Fitting a minibinder to a BLUF domain-containing protein

This site on a BLUF domain-containing protein from Methylobacteriaceae poses a problem of mixed chemistry. Methionines, leucines and a glycine-bearing strand offer a largely nonpolar surface, but charges of both signs surround it. A binder has to cover the greasy part without stranding a charge or forcing like charges together. All effects described here come from scoring predicted structures, and none has been confirmed by experiment.

The target sequence is: MLHMLIPVQRQGPALMIHQLVYYSRNTVPGGDRAMLTNMREILSVSQRNNSRDGITGFLIFDKTHFVQILEGDRAKVTETYTRIARDSRHSAAAIINVRDVEARLFPNWTMGGAMRTPEVQEVYLQHGFGGPLEPSRLKSEQIIRLALDLQAFEVSRRQGQRLAS

The starting binder, a helical protein of 63 residues, is: DDVPLEAAMAVVMRLVNEGFNPEVLEEAEAFLKTEAFDGLSDSAQEELRSIIAEARKKVAEKQ

Predicted starting complex, target first:
């Protein structure tokens, strides 16, 4: 009996996950009320668009910077970054790194880091970040490792909350 | 330092990320009774109350 030969499958661009790491500054004038309004607006639009487009990742808020990892289809991630870079509510958006990976590191799109409680500060300190992030001086690997630990912290916090209720 | 604003931003972030979760809404409403909330400006307090009220409606609509 002749064994069937199975040809090697070619990987197309649609099989790879596009991973984009970028930062921007929050440049909202108008004090703490405007900061809350703008933050809610940016987050709500991002949540809807990322859910619609199958984009996952993690958004870090740290003082005056947004640092974000986006994962998904290359065309959708590129469109999303283009919209962010043109949005007047952000300034100085800059790409830190872009690469194609075989699997998502972030299964959902979530966010963290907005308040440095002692527990959150310990996560930052484990990565060598005692003060505010300086994203223009960071490598994407540093950001990804921090984001994974901030995500794990948020999952653990939610589990502790559910057990207490 | 901006501890009250940072705490308020954390509340808003959680509401957007999990705003249909009644437990997250309960946390946000509890924040309104904290010293950190009292440390916000009057206009920031009004904005956060409005954000929480909107979240409360969404939780009620989800049943």
């Amino acid at each position: 009996m002749l064994h069937m030969l199975i040809p090697v499958q070619r990987q197309g661009p649609a099989l790879m996950i596009h991973q984009l790491v970028y930062y921007s500054r929050n440049t909202v004038p108008g004090g703490d009320r405007a900061m809350l309004t703008n933050m809610r607006e940016i987050l709500s639009v991002s949540q809807r668009n990322n859910s619609r487009d199958g984009i996952t990742g993690f958004l870090i808020f740290d003082k005056t910077h947004f640092v974000q990892i986006l994962e998904g289809d290359r065309a959708k991630v590129t469109e999303t970054y283009t919209r962010i870079a043109r949005d007047s509510r952000h300034s100085a958006a800059a790409i830190i790194n872009v690469r194609d990976v075989e699997a998502r590191l972030f299964p959902n799109w979530t966010m963290g880091g907005a308040m440095r409680t002692p527990e959150v500060q310990e996560v930052y300190l484990q990565h060598g970040f005692g003060g505010p992030l300086e994203p223009s001086r960071l490598k994407s690997e540093q950001i990804i490792r921090l984001a994974l630990d901030l995500q794990a912290f948020e999952v653990s916090r939610r589990q502790g909350q559910r057990l207490a209720s | 330092d901006d501890v009250p604003l940072e705490a308020a931003m954390a509340v808003v972030m959680r509401l957007v990320n999990e705003g249909f979760n009644p437990e997250v809404l309960e946390e946000a409403e509890a924040f309104l009774k904290t010293e950190a909330f009292d440390g916000l400006s009057d206009s920031a307090q009004e904005e956060l109350r409005s954000i929480i009220a909107e979240a409360r409606k969404k939780v009620a609509e989800k049943q």

Mutations always refer to the binder. Each variant is compared with the parent sequence, the best design so far, which is replaced only when a variant improves on it.

With N17R/V24K/E27R, predicted binding is greatly reduced. On binder helix 1, Asn17 lies against target Thr110 and Met111. Arg17 instead bonds to the target's Gly113 backbone and Glu154, but sits near its Arg158. On helix 2, Lys24 and Arg27 both approach target Arg157, and the pose shifts. Repulsion from these target arginines plausibly outweighs the new bonds.

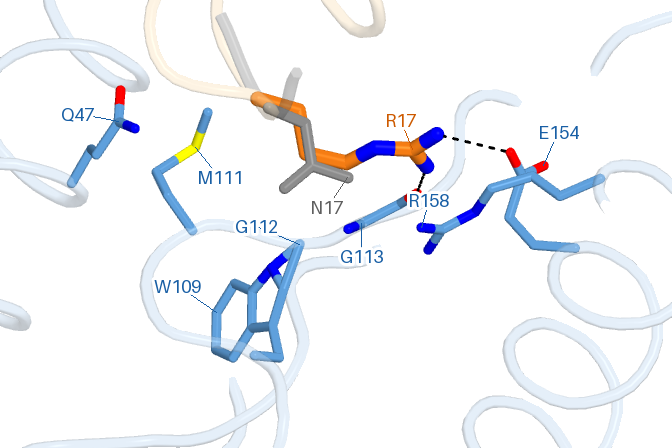
N17R is shown near target Gly113, Glu154 and Arg158, with the old side chain gray, the new one orange and target residues blue. In every panel, a dashed line is a polar contact in that particular model; the text counts only contacts that most of the models share.

V16I/E18I/A44D reduces predicted binding. The binder shifts, and position 16 leaves target Leu43 for Gln47 and the Met111 to Gly113 stretch. Ile18 gives up the glutamate's salt bridge to target Arg158, while position 44 on helix 4 moves from target Asp32 to Leu36. The lost bridge or an acid beside a leucine could be responsible.

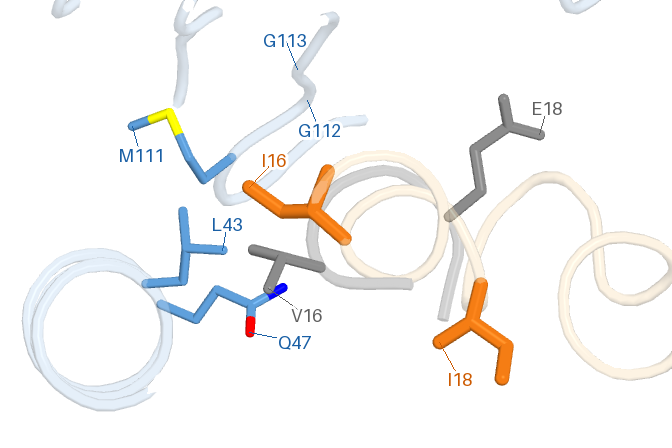
V16I and E18I are shown with target Leu43, Gln47 and Met111 to Gly113, the old binder laid onto the new pose.

For D1E/L5Y/M13N, predicted binding is sharply reduced, and the binder cannot be placed reliably. In the parent sequence, Asp1 only grazes the target, Leu5 meets target Asp32 and Leu36, and Met13 covers target Met111, Gly112 and Ala114. A short polar asparagine seems a poor substitute on that nonpolar surface, though the bulky tyrosine may also contribute.

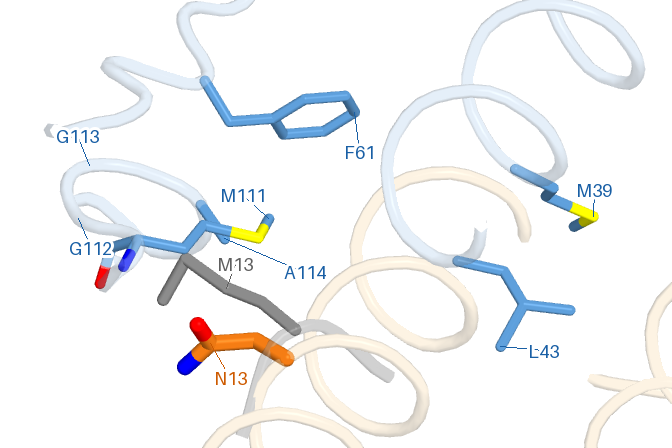
M13N is shown with target Met39, Leu43, Phe61 and Met111 to Ala114.

Predicted binding is reduced by N17I/E27L/E47N. Ile17 rests on target Trp109 and Met111, and Leu27 loses a hydrogen bond to target Gln161. On helix 4, Asn47 keeps the hydrogen bond to target Thr37, but a neutral amide cannot reproduce the glutamate's salt bridges to target Arg33 and Arg40. Those lost charge pairs are one likely cost.

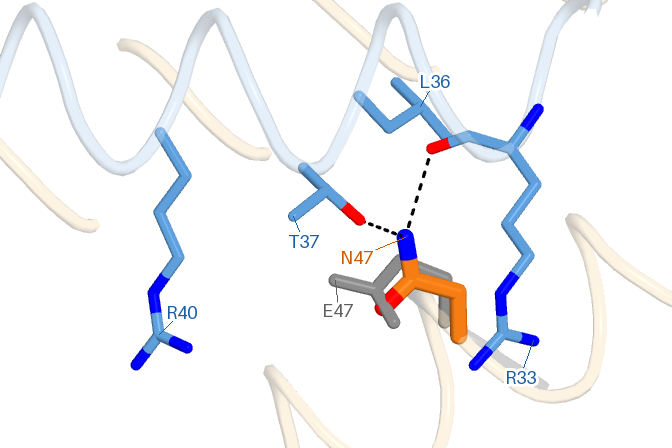
E47N is shown among target Arg33, Leu36, Thr37 and Arg40.

V12A/R14V/E23F leaves predicted binding much reduced. Binder Val12 lies against target Arg40, whereas the shorter alanine only brushes Leu36. Neither Val14 nor Phe23 finds a lasting partner. Removing binder Arg14 relieves a like-charge approach to target Arg157, but any benefit may be swamped by thinner packing at position 12.

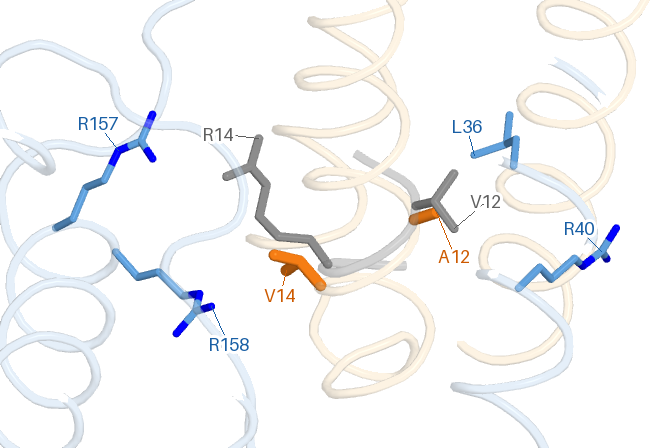
V12A and R14V are shown with target Leu36, Arg40, Arg157 and Arg158.

With E6K/M13Y/S43N, predicted binding is again strongly reduced. Reversing the charge at binder position 6 removes a salt bridge to target Lys63 and leaves the new lysine against Met115. Tyr13 hydrogen-bonds to the target's Met111 backbone and reaches Glu154, but leaves Gly112 and Ala114. Asn43 retains contact with target Arg33. The tyrosine's polar tip may draw it away from the surface that methionine covers.

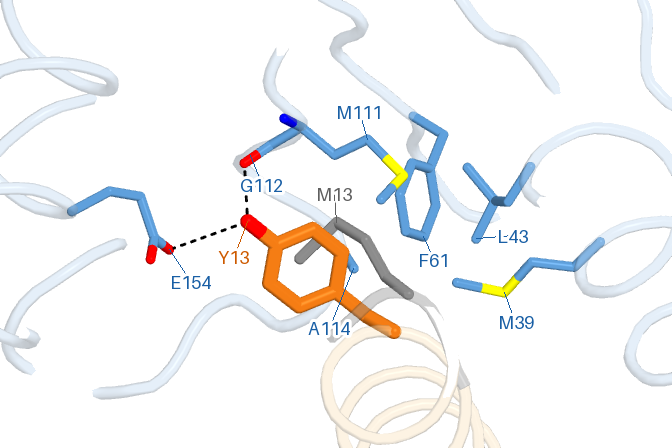
M13Y is shown with target Met39, Leu43, Phe61, Met111, Gly112, Ala114 and Glu154.

E6W/A8Y/M13Y greatly reduces predicted binding and yields no trustworthy arrangement of the two proteins. All these mutations put large rings on helix 1, including at Ala8, whose small methyl group sits against target Leu36 in the parent sequence. Crowding is a reasonable guess, but there are no dependable contacts to test it against.

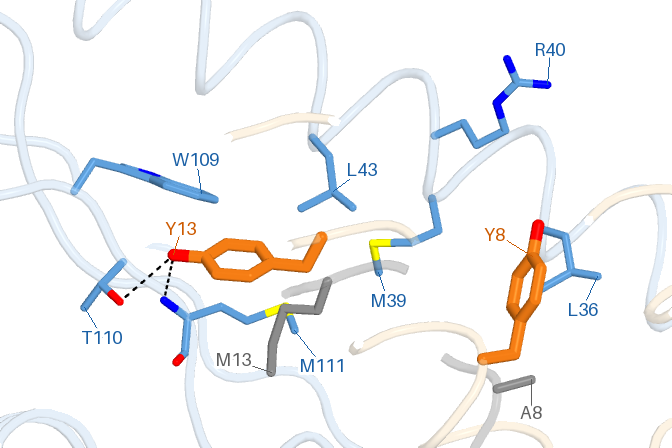
M13Y and A8Y are shown with target Leu36, Met39, Arg40, Leu43 and Trp109 to Met111.

Under V16I/N17T, predicted binding is improved, and this variant becomes the parent sequence. The longer Ile16 keeps target Leu43, adds Arg40 and makes a backbone hydrogen bond to Gln47. Thr17 sits against target Met111 and Gly112, while binder Leu5 and Met9 gain target Met35 and Met115, respectively. Helix 1 appears to seat better. V16I also occurred in a losing variant, so its value may depend on the accompanying mutations.

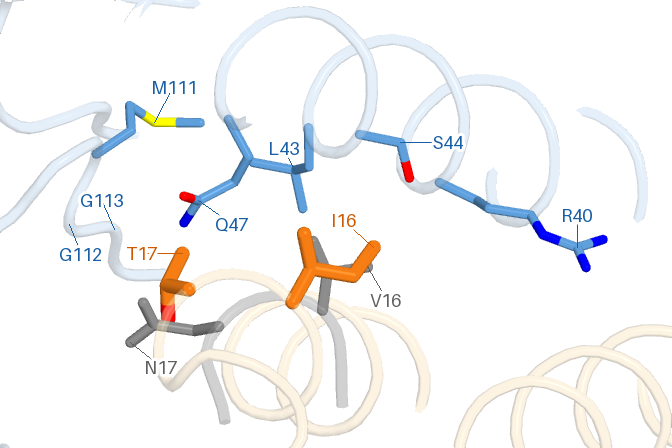
N17T and V16I are shown with target Arg40, Leu43, Ser44, Gln47 and Met111 to Gly113.

Predicted binding is heavily reduced with S41H/I51E. Ser41, in a binder loop, hydrogen-bonds to target Asp32, and histidine loses that attachment. Glu51 stays against target Arg40 and forms a salt bridge with it, but binder Glu54 loses its own bridge to the same arginine. The charge pair is therefore only exchanged, apparently at the price of a nonpolar side chain and a loop contact.

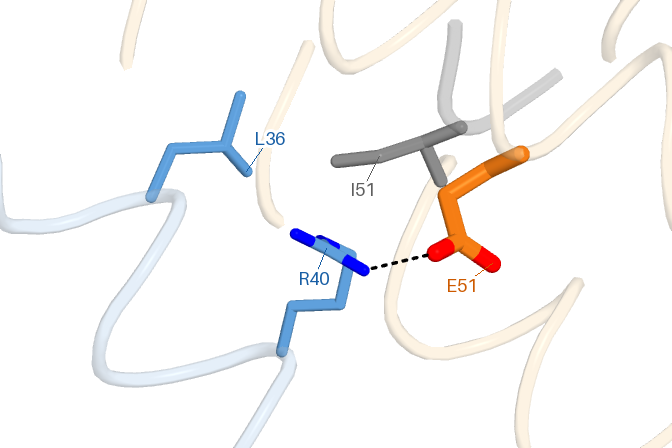
I51E is shown beside target Leu36 and Arg40.

V3L/R14P/E46R reduces predicted binding. Binder positions 3 and 46 make no persistent contact before or after. In this parent sequence, Arg14 bridges to target Glu119 and Glu154, whereas proline merely skims Arg158. Proline also lacks the backbone NH that a helix needs, which may explain why nearby binder Met9 and Val12 lose contacts.

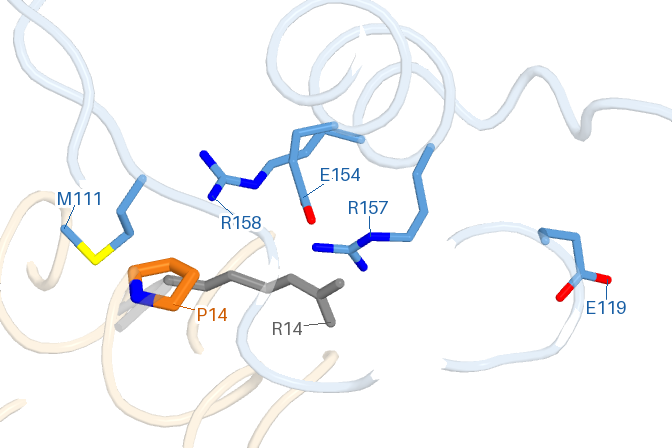
R14P is shown with target Met111, Glu119, Glu154, Arg157 and Arg158.

After M13W/N21E/S43Q, predicted binding is essentially unchanged, so the parent sequence stays. Trp13 keeps the methionine's contacts with target Met39, Leu43, Gly113 and Ala114, extends to Leu59, Phe61 and Met115, and hydrogen-bonds to the Gly113 backbone. Glu21 has no regular partner, and Gln43 remains against target Arg33. The pocket evidently can hold a large ring, but binder Arg14 loses its salt bridges, perhaps cancelling the gain.

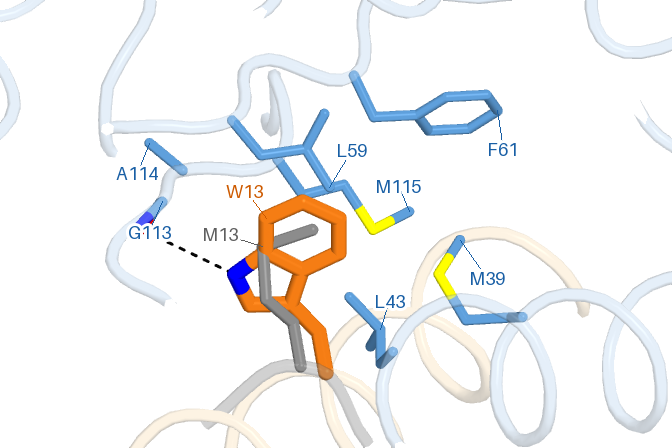
M13W is shown among target Met39, Leu43, Leu59, Phe61 and Gly113 to Met115.

E6I/V24A/S43D improves predicted binding and is carried forward. Ile6 lies against target Met115 and Thr117. It gives up the salt bridge to target Lys63, but binder Asp2 takes over that pairing. Ala24, like the valine, hardly reaches the target, and Asp43 places a negative charge beside target Arg33. A plausible reading is that the binder gains nonpolar contact while still satisfying the lysine.

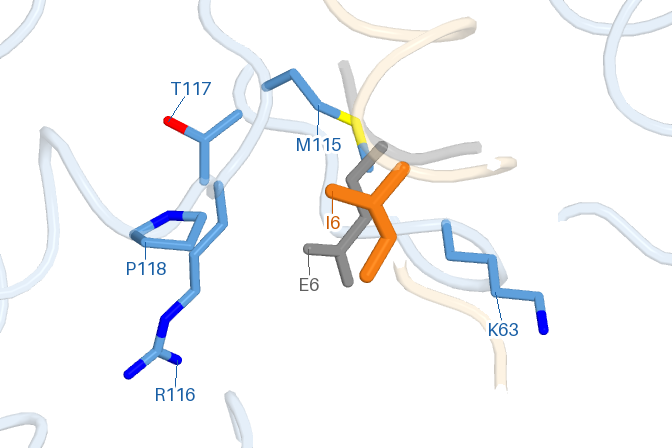
E6I is shown with target Lys63 and Met115 to Pro118.

With L5R/I6F/R14Y, predicted binding is substantially reduced. Arg5 makes a salt bridge to target Asp32 but loses the leucine's contact with Leu36. Phe6 keeps target Met115 and exchanges Thr117 for Lys63. Tyr14 rests against target Arg158, abandoning the arginine's bridges to Glu119 and Glu154. The new charge pair seemingly cannot repay the lost packing and pairing.

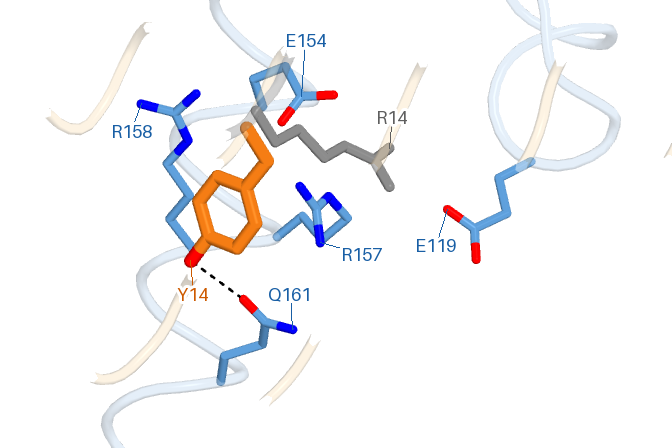
R14Y is shown with target Glu119, Glu154, Arg157, Arg158 and Gln161.

Predicted binding is reduced for L40A/D43K/E54Y. Lys43 still touches target Arg33, now setting positive against positive, and Tyr54 loses the glutamate's salt bridge to target Arg40. Both mutations make helix 4 less acidic opposite a basic surface. Binder position 40 has no sustained target contact in either form, so any effect there is probably indirect.

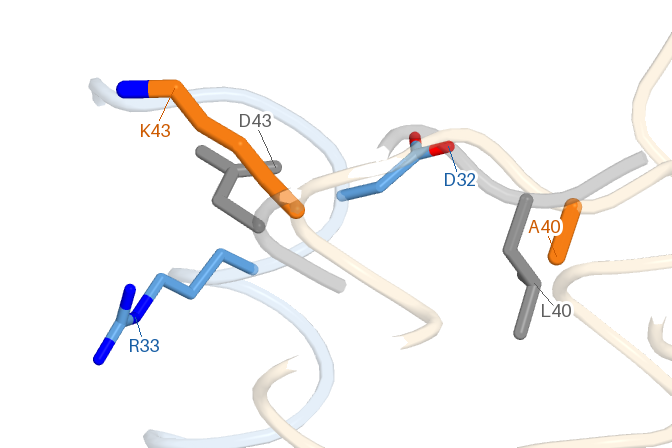
D43K and L40A are shown with target Asp32 and Arg33.

E18Y/N21A leaves predicted binding about the same and is not kept. Binder Glu18 bridges to target Arg157 and Arg158 but lies close to the like-charged Glu154. Tyrosine instead hydrogen-bonds to that glutamate and leans on target Trp109 and Arg158. Binder position 21 remains peripheral. This looks like an even trade of charge pairing for packing and relief from repulsion.

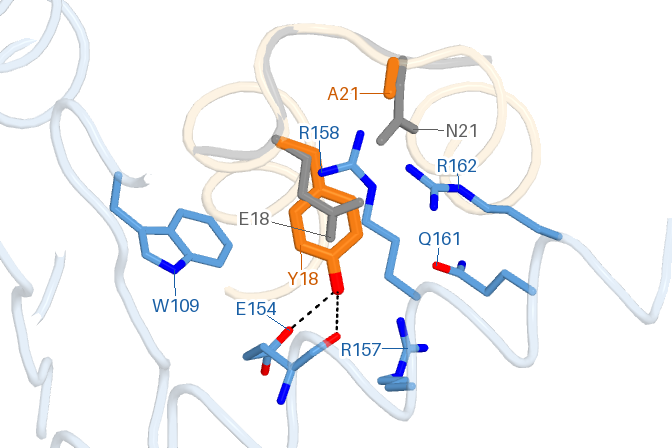
E18Y and N21A are shown with target Trp109, Glu154, Arg157, Arg158, Gln161 and Arg162.

With L5I/M9T/S41P, predicted binding is improved, giving a new parent sequence. Ile5 keeps target Asp32, Met35 and Leu36 and adds Lys63. Thr9, although smaller than methionine, still meets target Met39, Phe61 and Met115. Pro41 settles against target Asp32, which serine by now only grazes. Binder Ala8 and Thr17 also pick up target Leu36 and Leu43, respectively. Compact side chains and a stiffer loop may allow a closer fit, though their contributions cannot be separated.

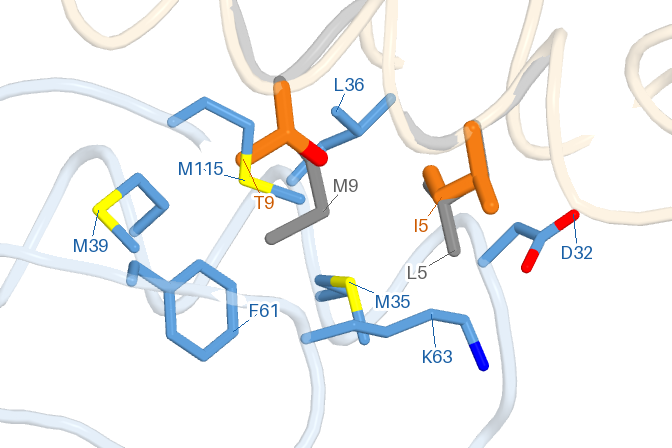
M9T and L5I are shown with target Asp32, Met35, Leu36, Met39, Phe61, Lys63 and Met115.

A10K/M13I/P41Y markedly reduces predicted binding. Lys10 trades the alanine's contact with target Met115 for a salt bridge to Glu119, close to the positive Arg157. Ile13 no longer reaches target Leu43 or Phe61, and Tyr41 loses the proline's contact with target Asp32. Isoleucine is nonpolar, but its short, branched shape probably fills this pocket less well than methionine does.

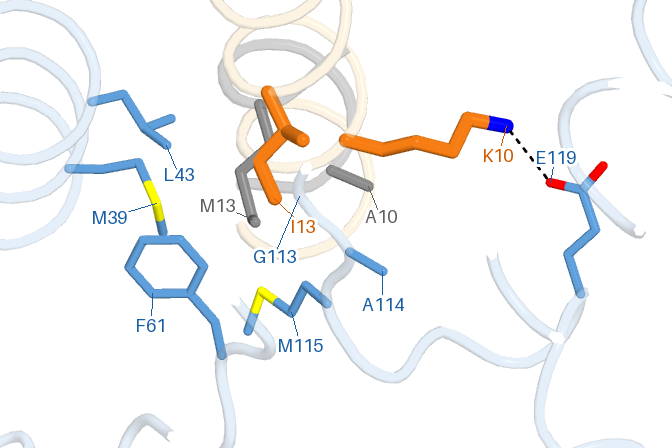
M13I and A10K are shown with target Met39, Leu43, Phe61, Gly113 to Met115 and Glu119.

Under E23V/D43N/E47D, predicted binding is reduced. Binder position 23 stays at the fringe. Asn43 gains hydrogen bonds to target Arg33 but gives up its charge, while the shorter Asp47 loses contact with that arginine and the hydrogen bond to target Thr37. Binder Pro41 and Ala44 also part from target Asp32. Reach, as well as charge, seems to matter on helix 4.

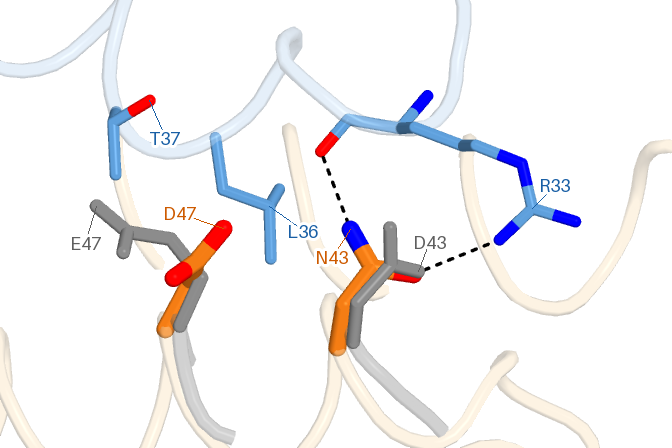
E47D and D43N are shown with target Arg33, Leu36 and Thr37.

The best design overall is the parent sequence established by L5I/M9T/S41P, which also carries V16I/N17T and E6I/V24A/S43D. Its predicted binding is greatly improved over the start, and its interface is modelled with confidence.

Its sequence is: DDVPIIAATAVVMRLITEGFNPEALEEAEAFLKTEAFDGLPDDAQEELRSIIAEARKKVAEKQ

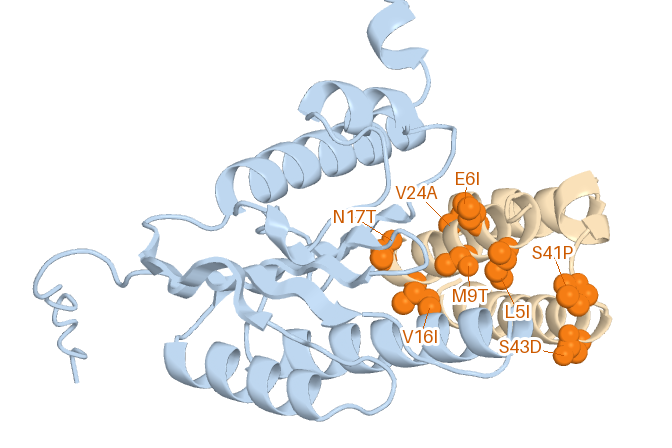
The whole final complex is shown with the target pale blue, the binder pale orange and side chains that differ from the start as orange spheres.

The predictions favor a binder that lays a mostly nonpolar helix across the middle of this site. Binder position 13 needs a long hydrophobic side chain to reach target Met39, Leu43, Phe61 and the Gly113 to Met115 strand. Methionine serves, and tryptophan appears tolerated. Around it, the favored binder residues are compact: isoleucine at 5, 6 and 16, threonine at 9 and 17, valine at 12 and alanine at 8 and 10. Together they cover the target from Met35 and Leu36 across to Met115 and Thr117.

At the rim, the predictions favor matched charges. Binder Asp2 pairs with target Lys63, and binder Arg14 with target Glu119 and Glu154. Binder Glu18 and Glu27 face target Arg158 and Arg157, although tyrosine also appears acceptable at 18. On the other flank, binder Pro41 meets target Asp32, Asp43 and the longer Glu47 face target Arg33, and Ile51 covers target Leu36 and Arg40.

The predictions disfavor added positive charge near the target's arginines, shorter or more polar residues at binder position 13, several added rings on helix 1, proline within that helix, and salt bridges bought by giving up nonpolar packing. Because every variant combines mutations, these preferences are inferences from patterns, and no single substitution has been tested alone.